# Side-chain replacements in a minibinder against a MoaD/ThiS family protein

The target was a MoaD/ThiS family protein from a Chloroflexota bacterium.

Target sequence: MARVTLYGGLRRLGRASGQEAPGATVRVVLNTLCATNVELARALLDGNGDLRPHVRVLVNGRDIELMRRLDTPLDESDQVAIFPPIAGGGQQYGRGMK

Starting binder, the initial template: SPDDEGLSPGEKKRNRKIAKKILKRNLKIAKRRARKKMGGKRARAAYAKLKSQFEEIVEEHGSNPAKVQLHMTTLIAAMI

Backbone model:
Amino acid sequence: MARVTLYGGLRRLGRASGQEAPGATVRVVLNTLCATNVELARALLDGNGDLRPHVRVLVNGRDIELMRRLDTPLDESDQVAIFPPIAGGGQQYGRGMK
Amino acid sequence: SPDDEGLSPGEKKRNRKIAKKILKRNLKIAKRRARKKMGGKRARAAYAKLKSQFEEIVEEHGSNPAKVQLHMTTLIAAMI
């Protein structure tokens, strides 16, 4: 089970740190965390189950955008860090999505 | 914690001091980048959030300066 840490405002939506979650990929781990936490699901995932814009997921400090995104494989030694958008109030749809 | 494996108490203490120096350095970088990318009020708000998250990174990974640096470098690069 990978260790998951929530950062910033996400800490108020779930267990902040040291939470272990089962899953062979980032997708499975996120789905596991969100299955029992609707507020966390709404903060992290869109209606298609993809990450919302500007949410950052790091595996051992490396952005999954530079790996296989949600299909990035995980094992029990991996540390997953989830960060909310930094500039959340002023999002530009076209610029943030491209 | 996995970050503490194989570390003596003295090594953990030394590593946390190094992590705090890394924090100070990366906060300066984050502040400059936020100002360069955003207006004054937005830059200050973004920096305050990022500073809080950097402090949380040190809390979580402070005995492993390499992980502290990597997390902060990644977040600074992804700020936009």
């Amino acid at each position: 089970m990978a260790r998951v840490t929530l950062y910033g405002g996400l800490r108020r939506l779930g267990r902040a740190s040291g939470q272990e979650a089962p899953g062979a990929t980032v997708r499975v781990v996120l789905n596991t965390l969100c299955a029992t936490n609707v507020e966390l699901a709404r903060a992290l995932l869109d209606g298609n189950g993809d990450l919302r814009p500007h949410v950052r997921v790091l595996v051992n400090g490396r952005d999954i955008e530079l790996m296989r995104r949600l299909d990035t494989p995980l094992d029990e030694s991996d540390q997953v860090a989830i960060f909310p958008p930094i500039a959340g109030g002023g999002q530009q749809y076209g610029r943030g999505m491209k | 914690s996995p970050d503490d494996e194989g570390l003596s108490p003295g090594e953990k203490k030394r590593n946390r001091k190094i992590a705090k120096k890394i924090l100070k350095r990366n906060l300066k970088i984050a502040k400059r980048r936020a100002r360069k990318k955003m207006g004054g009020k937005r830059a200050r708000a973004a920096y305050a959030k990022l500073k809080s998250q950097f402090e949380e990174i040190v809390e979580e990974h402070g005995s492993n300066p390499a992980k502290v640096q990597l997390h902060m470098t990644t977040l600074i690069a992804a700020m936009i």

All structures and binding outcomes below were predicted by computer rather than measured.

## Lysine in place of Glu59 and valine in place of Thr74

This variant's affinity was estimated to be far lower than the template's. The binder's Thr74 had rested against target Leu58 and Asp63 and hydrogen-bonded to the backbone of target Gly61, while its Glu59 grazed target Arg11. The variant could not be placed reliably on the target. Valine lacks threonine's hydroxyl and lysine could repel arginine, so either replacement may have been responsible.

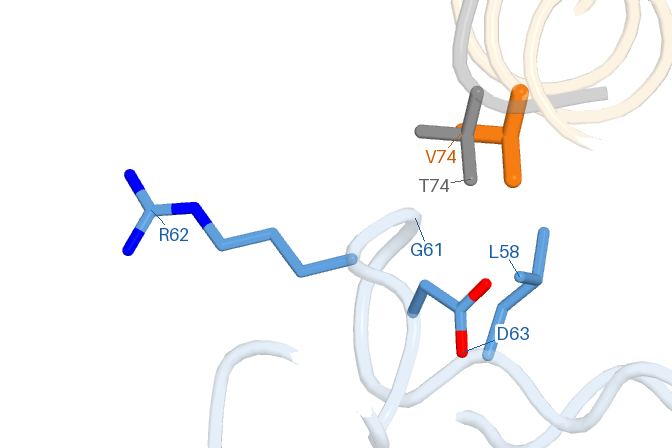
Valine (orange) in place of binder Thr74 (gray), with target Leu58, Gly61, Arg62 and Asp63 in blue. These views use one predicted model apiece and draw its polar contacts as dashes; the text counts only contacts that most of the models share.

## Serine in place of Lys49

With this replacement, predicted binding fell sharply. Lys49, in the binder's second helix, had only brushed target Ile86, and no dependable bound arrangement emerged with serine. That marginal contact did not explain so large a loss.

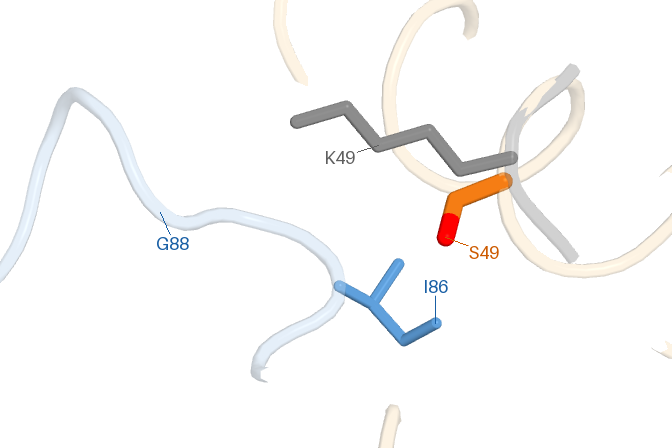
Serine in place of Lys49, overlaid on the template's pose beside target Ile86 and Gly88.

## Leucine in place of Ala78

The variant was expected to bind less avidly than the template. Ala78, in the binder's third helix, had sat against target Arg56. Leucine kept that contact and reached target Asp63, and binder Pro2 settled against target Arg3. However, binder His71 and Thr74 lost their packing with target Leu58 and Asp63, respectively, suggesting that the added bulk shifted the helix.

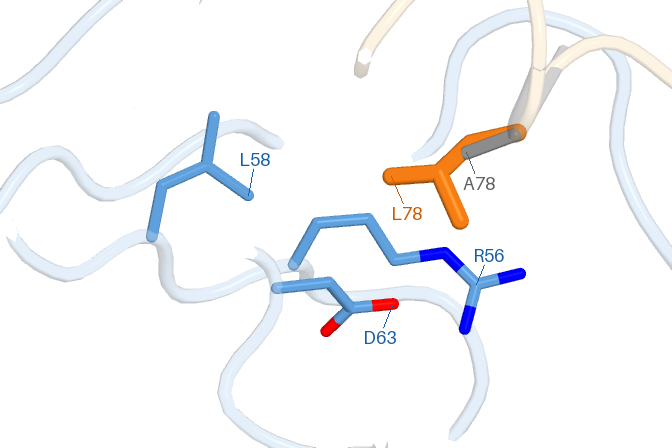
Leucine in place of Ala78, with target Arg56, Leu58 and Asp63.

## Lysine in place of His61

Estimated affinity was far below that of the template. The binder's His61 had lightly touched target Tyr7 and Gln79, whereas the variant had no credible position on the target. A long, positively charged side chain may have been unsuitable there.

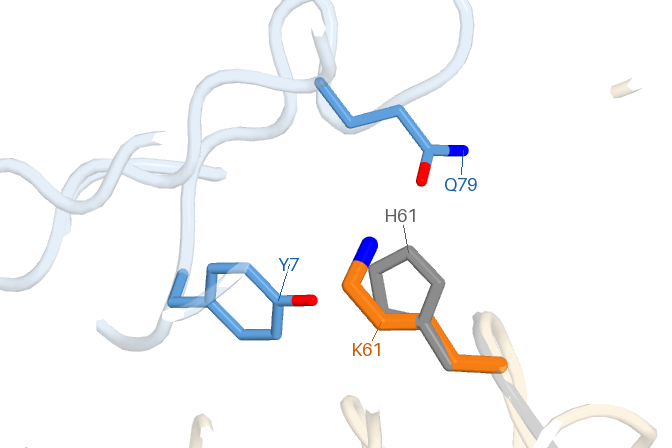
Lysine in place of His61, overlaid on the template's pose beside target Tyr7 and Gln79.

## Lysine in place of Pro2 and glutamine in place of Leu50

When both replacements were made, computed binding dropped steeply. Pro2, in a binder loop, had skimmed target Arg3 and Gln79, and binder Leu50 had leaned on target Ile86. The new contacts could not be assigned. Positive charge near the arginine or a polar amide against the isoleucine could each have been costly.

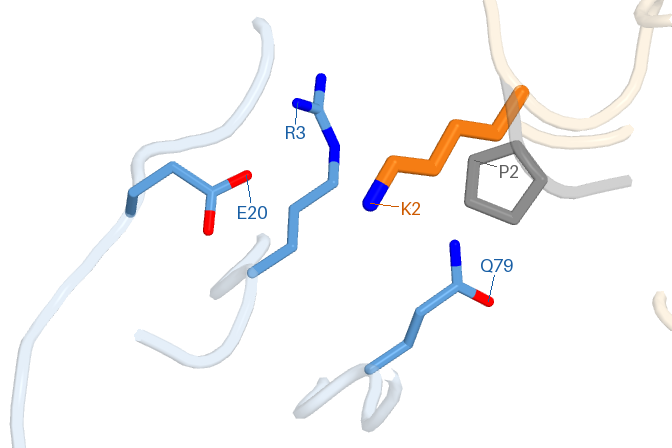
Lysine in place of Pro2, with target Arg3, Glu20 and Gln79.

## Alanine in place of Leu50 and glutamine in place of Glu56

This variant was expected to bind much less tightly than the template. The binder's Glu56 had lain against target Tyr7, formed a salt bridge with target Arg11 and hydrogen-bonded to the backbone of target Gly8. No reliable complex emerged. Glutamine removed the charge and alanine shortened the side chain facing target Ile86, but their effects could not be separated.

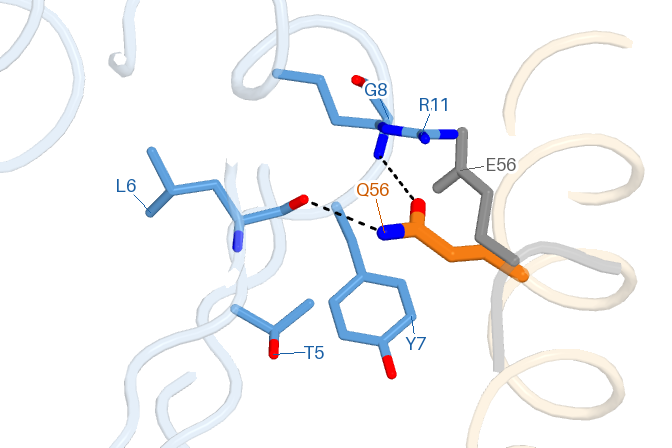
Glutamine in place of Glu56, with target Tyr7, Gly8 and Arg11.

## Histidine in place of Glu60

The variant's affinity was estimated to be lower than the template's. The binder's Glu60 had touched and hydrogen-bonded to target Thr5. Histidine lay against target Thr5 and Tyr7 without that bond, so ring packing apparently did not make up for the carboxylate.

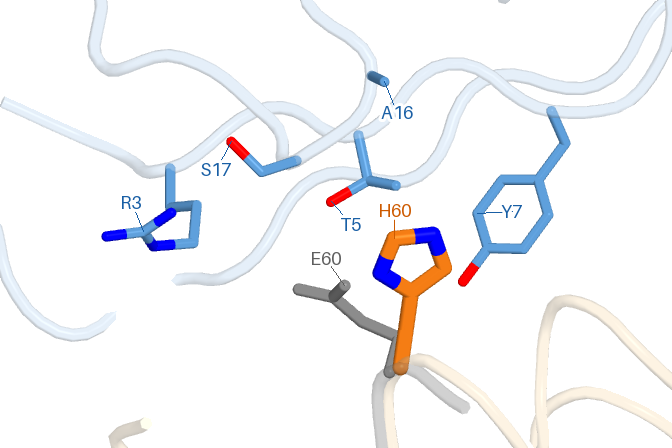
Histidine in place of Glu60, with target Thr5, Tyr7 and Ser17.

## Glutamate in place of Asp3

With this replacement, predicted binding stayed about level, and the template was retained. Asp3, in a binder loop, had only grazed target Gln79, and glutamate found no lasting partner. Keeping the same charge at the edge of the interface seemed to change little.

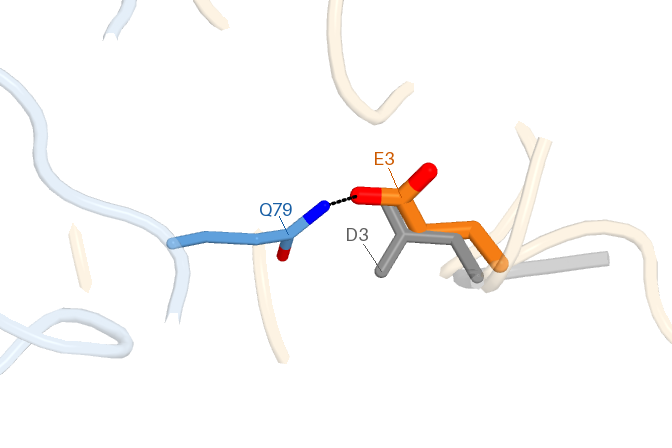
Glutamate in place of Asp3, with target Gln79.

## Phenylalanine in place of Ala46 and asparagine in place of His61

The variant was expected to bind more avidly than the template. Binder Ala46 had scarcely reached target Ile86, whereas phenylalanine covered Ile86, Gly88 and Gly89 of the target. Asparagine hydrogen-bonded to target Tyr7, which histidine had only brushed.

Elsewhere, binder Glu60 lost its hydrogen bond to target Thr5 but gained packing with target Tyr7 and a salt bridge to target Arg11. Binder Met79 met target Ile86, while binder Gln53 left target Phe83. Greater nonpolar burial and better polar pairing may both have helped, although neither replacement was tested alone. This variant became the template.

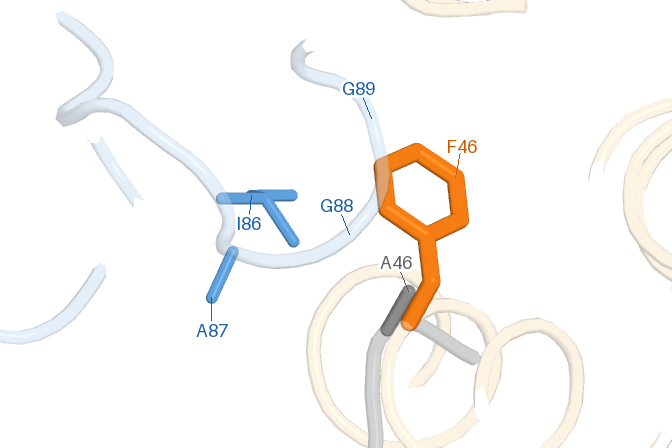
Phenylalanine in place of Ala46, with target Ile86, Ala87, Gly88 and Gly89.

## Phenylalanine in place of Gln53

Estimated affinity was higher than that of the new template. Binder Gln53 had rested on target Ile86. Phenylalanine kept that contact and extended to target Gly8, Phe83 and Pro84, a largely nonpolar surface that probably suited an aromatic ring better than an amide. Binder Met79 also gained contact with target Arg56, while binder His71 parted from target Phe83. The replacement was carried forward in the template.

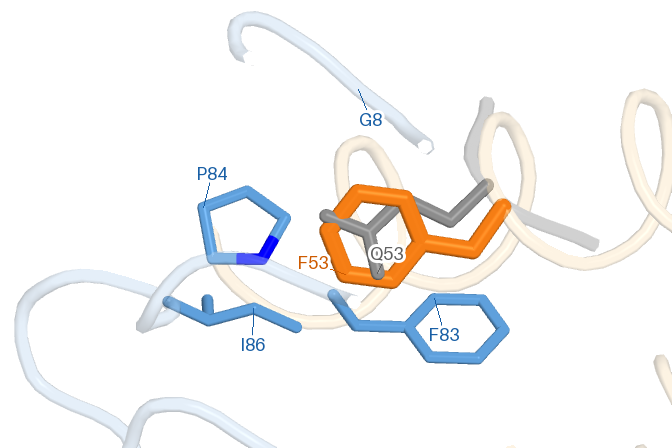
Phenylalanine in place of Gln53, with target Gly8, Phe83, Pro84 and Ile86.

## Phenylalanine in place of Leu70

When this replacement was made, modelled binding went down. The binder's Leu70 had fitted against Gly61 in a target loop, but phenylalanine made only glancing contact with target Asn60 and Gly61. The rigid ring seemingly followed this loop less closely than an aliphatic side chain did.

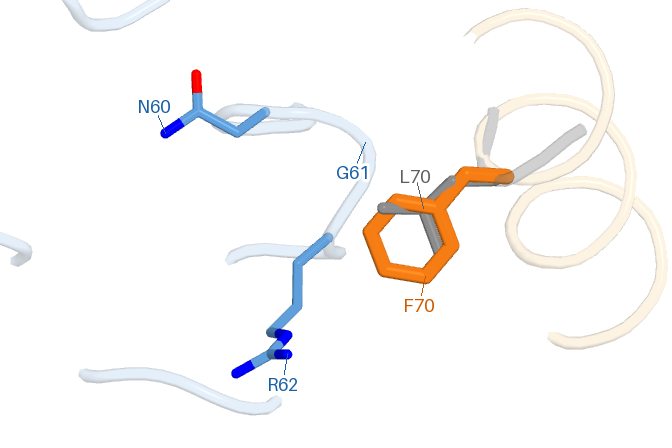
Phenylalanine in place of Leu70, with target Asn60, Gly61 and Arg62.

## Tryptophan in place of Phe53 and glutamate in place of Leu75

This variant was expected to bind far more weakly than the template. Binder Phe53 and Leu75 had both pressed against target Phe83, and without them no trustworthy binding geometry emerged. Tryptophan may have been too large, or glutamate may have buried a charge against the aromatic ring.

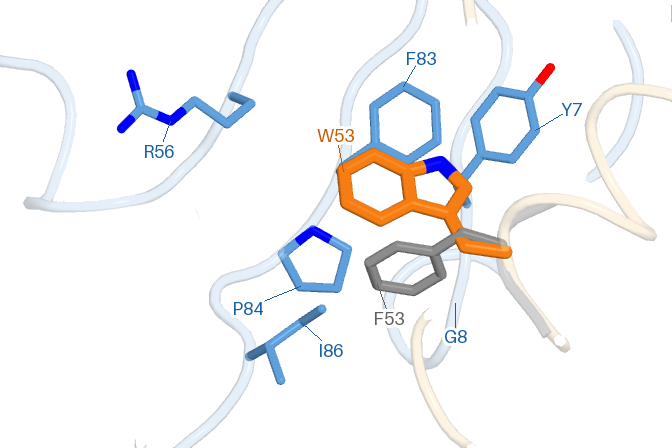
Tryptophan in place of Phe53, overlaid on the template's pose beside target Gly8, Phe83, Pro84 and Ile86.

## Isoleucine in place of Leu70

Affinity was estimated to be close to that of the template, which was kept. Isoleucine sat against target Gly61 as leucine had. Unlike phenylalanine, an aliphatic side chain of the same size appeared sufficient to preserve the fit.

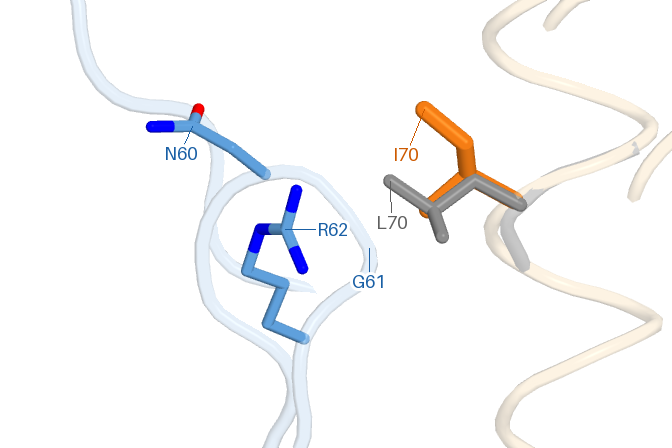
Isoleucine in place of Leu70, with target Asn60, Gly61 and Arg62.

## Arginine in place of both Lys49 and Glu56

With both arginines present, predicted binding fell greatly. In the template, binder Lys49 had lain against target Ile86, and binder Glu56 had paired with target Arg11. The variant's placement was too uncertain to define contacts. Repulsion from target Arg11 was a plausible cause, although the replacement at binder position 49 may also have contributed.

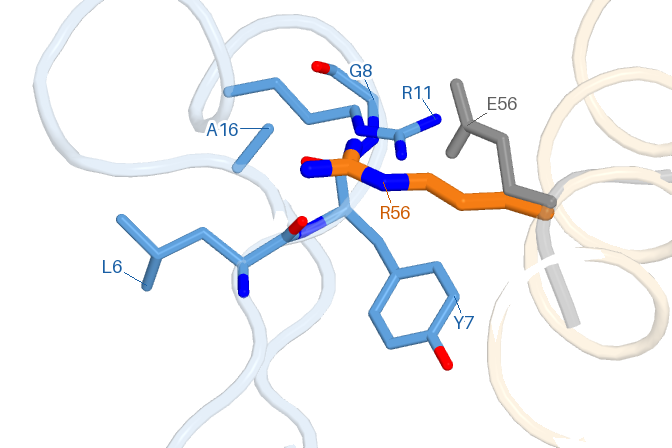
Arginine in place of Glu56, overlaid on the template's pose beside target Tyr7, Gly8 and Arg11.

## Arginine in place of Leu75

The variant was expected to bind much less avidly than the template. Binder Leu75 had made nonpolar contact with target Phe83, and arginine yielded no convincing complex. This suggested that the position tolerated charge poorly, consistent with the earlier variant that included glutamate there.

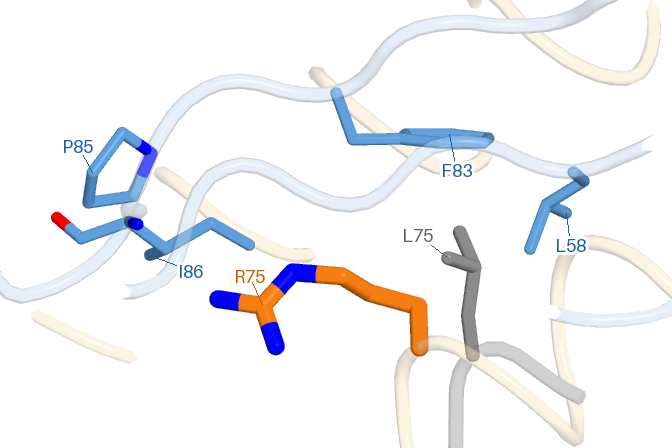
Arginine in place of Leu75, with target Leu58, Phe83, Pro85 and Ile86.

## Tryptophan in place of Glu56

This variant's estimated affinity was far lower than the template's. Its position on the target was unresolved. Bulky, uncharged tryptophan could not reproduce glutamate's salt bridge with target Arg11, and it may also have disrupted the contacts with target Tyr7 and Gly8.

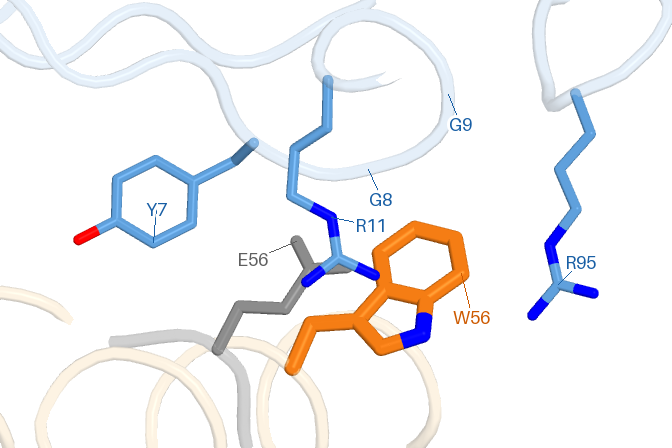
Tryptophan in place of Glu56, with target Tyr7, Gly8 and Arg11.

## Serine in place of Glu60 and tyrosine in place of Thr74

When these replacements were combined, computed binding declined sharply. Binder Glu60 had contacted target Thr5 and Tyr7, hydrogen-bonded to target Ser17 and formed a salt bridge with target Arg11. The shorter serine merely skimmed the first two. Tyrosine kept threonine's contacts with target Arg62 and Asp63 and reached target Leu66, but lost target Leu58 and Gly61, including the backbone hydrogen bond. Lost polar pairing at either site could have explained the decline.

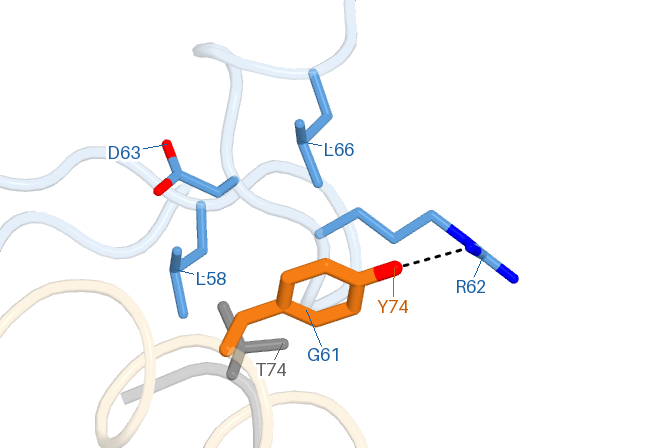
Tyrosine in place of Thr74, with target Leu58, Gly61, Arg62, Asp63 and Leu66.

## Leucine in place of Phe53 and methionine in place of Glu56

This variant was expected to bind less tightly than the template. Leucine contacted target Tyr7, Phe83 and Ile86 but missed target Gly8 and Pro84. Methionine stayed against target Tyr7 and Arg11 without glutamate's salt bridge or hydrogen bond. Binder Glu59 also lost its salt bridge to target Arg11, while binder His71 regained target Phe83. The remaining packing apparently did not offset these combined losses.

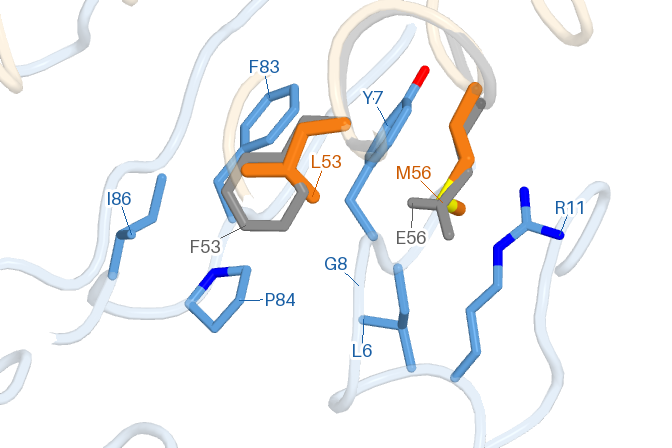
Leucine in place of Phe53 and methionine in place of Glu56, with target Tyr7, Gly8, Arg11, Phe83, Pro84 and Ile86.

## The final design and the target's preferences

The best design carried phenylalanine in place of both Ala46 and Gln53, and asparagine in place of His61. It was predicted to bind far better than the starting binder, with a confidently modelled interface.

Final sequence: SPDDEGLSPGEKKRNRKIAKKILKRNLKIAKRRARKKMGGKRARAFYAKLKSFFEEIVEENGSNPAKVQLHMTTLIAAMI

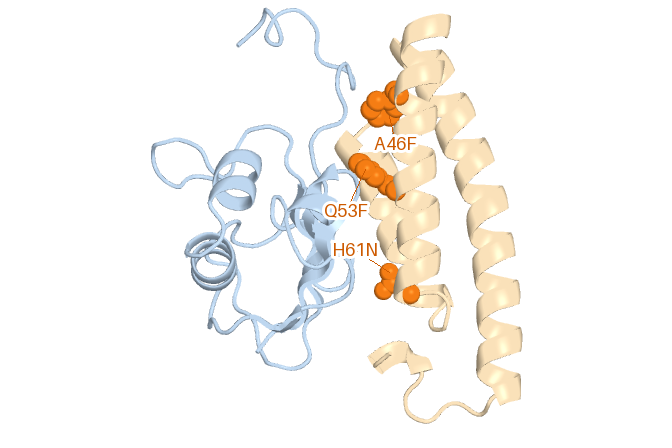
The final complex, with the target pale blue, the binder pale orange and side chains that differ from the start as orange spheres.

The predictions favored nonpolar coverage of target Phe83 and Ile86. Binder Phe53 spanned both, supported by binder Ile57 and Leu75 at the former and binder Phe46, Lys49, Leu50 and Met79 at the latter. They also favored acidic side chains around target Arg11, supplied by binder Glu56, Glu59 and Glu60, alongside a neutral amide, binder Asn61, that hydrogen-bonded to target Tyr7 and Gln79. Around target Gly61 and Arg56, the preferred binder had leucine or isoleucine at 70, a hydrogen-bonding threonine at 74 and a small alanine at 78.

Single replacements predicted to weaken binding, and so best avoided, were serine at binder position 49, tryptophan at 56, histidine at 60, lysine at 61, phenylalanine at 70, arginine at 75 and leucine at 78. Preferences at binder positions 46, 50, 59 and 74, and for asparagine at 61, were less certain because they rested on paired replacements.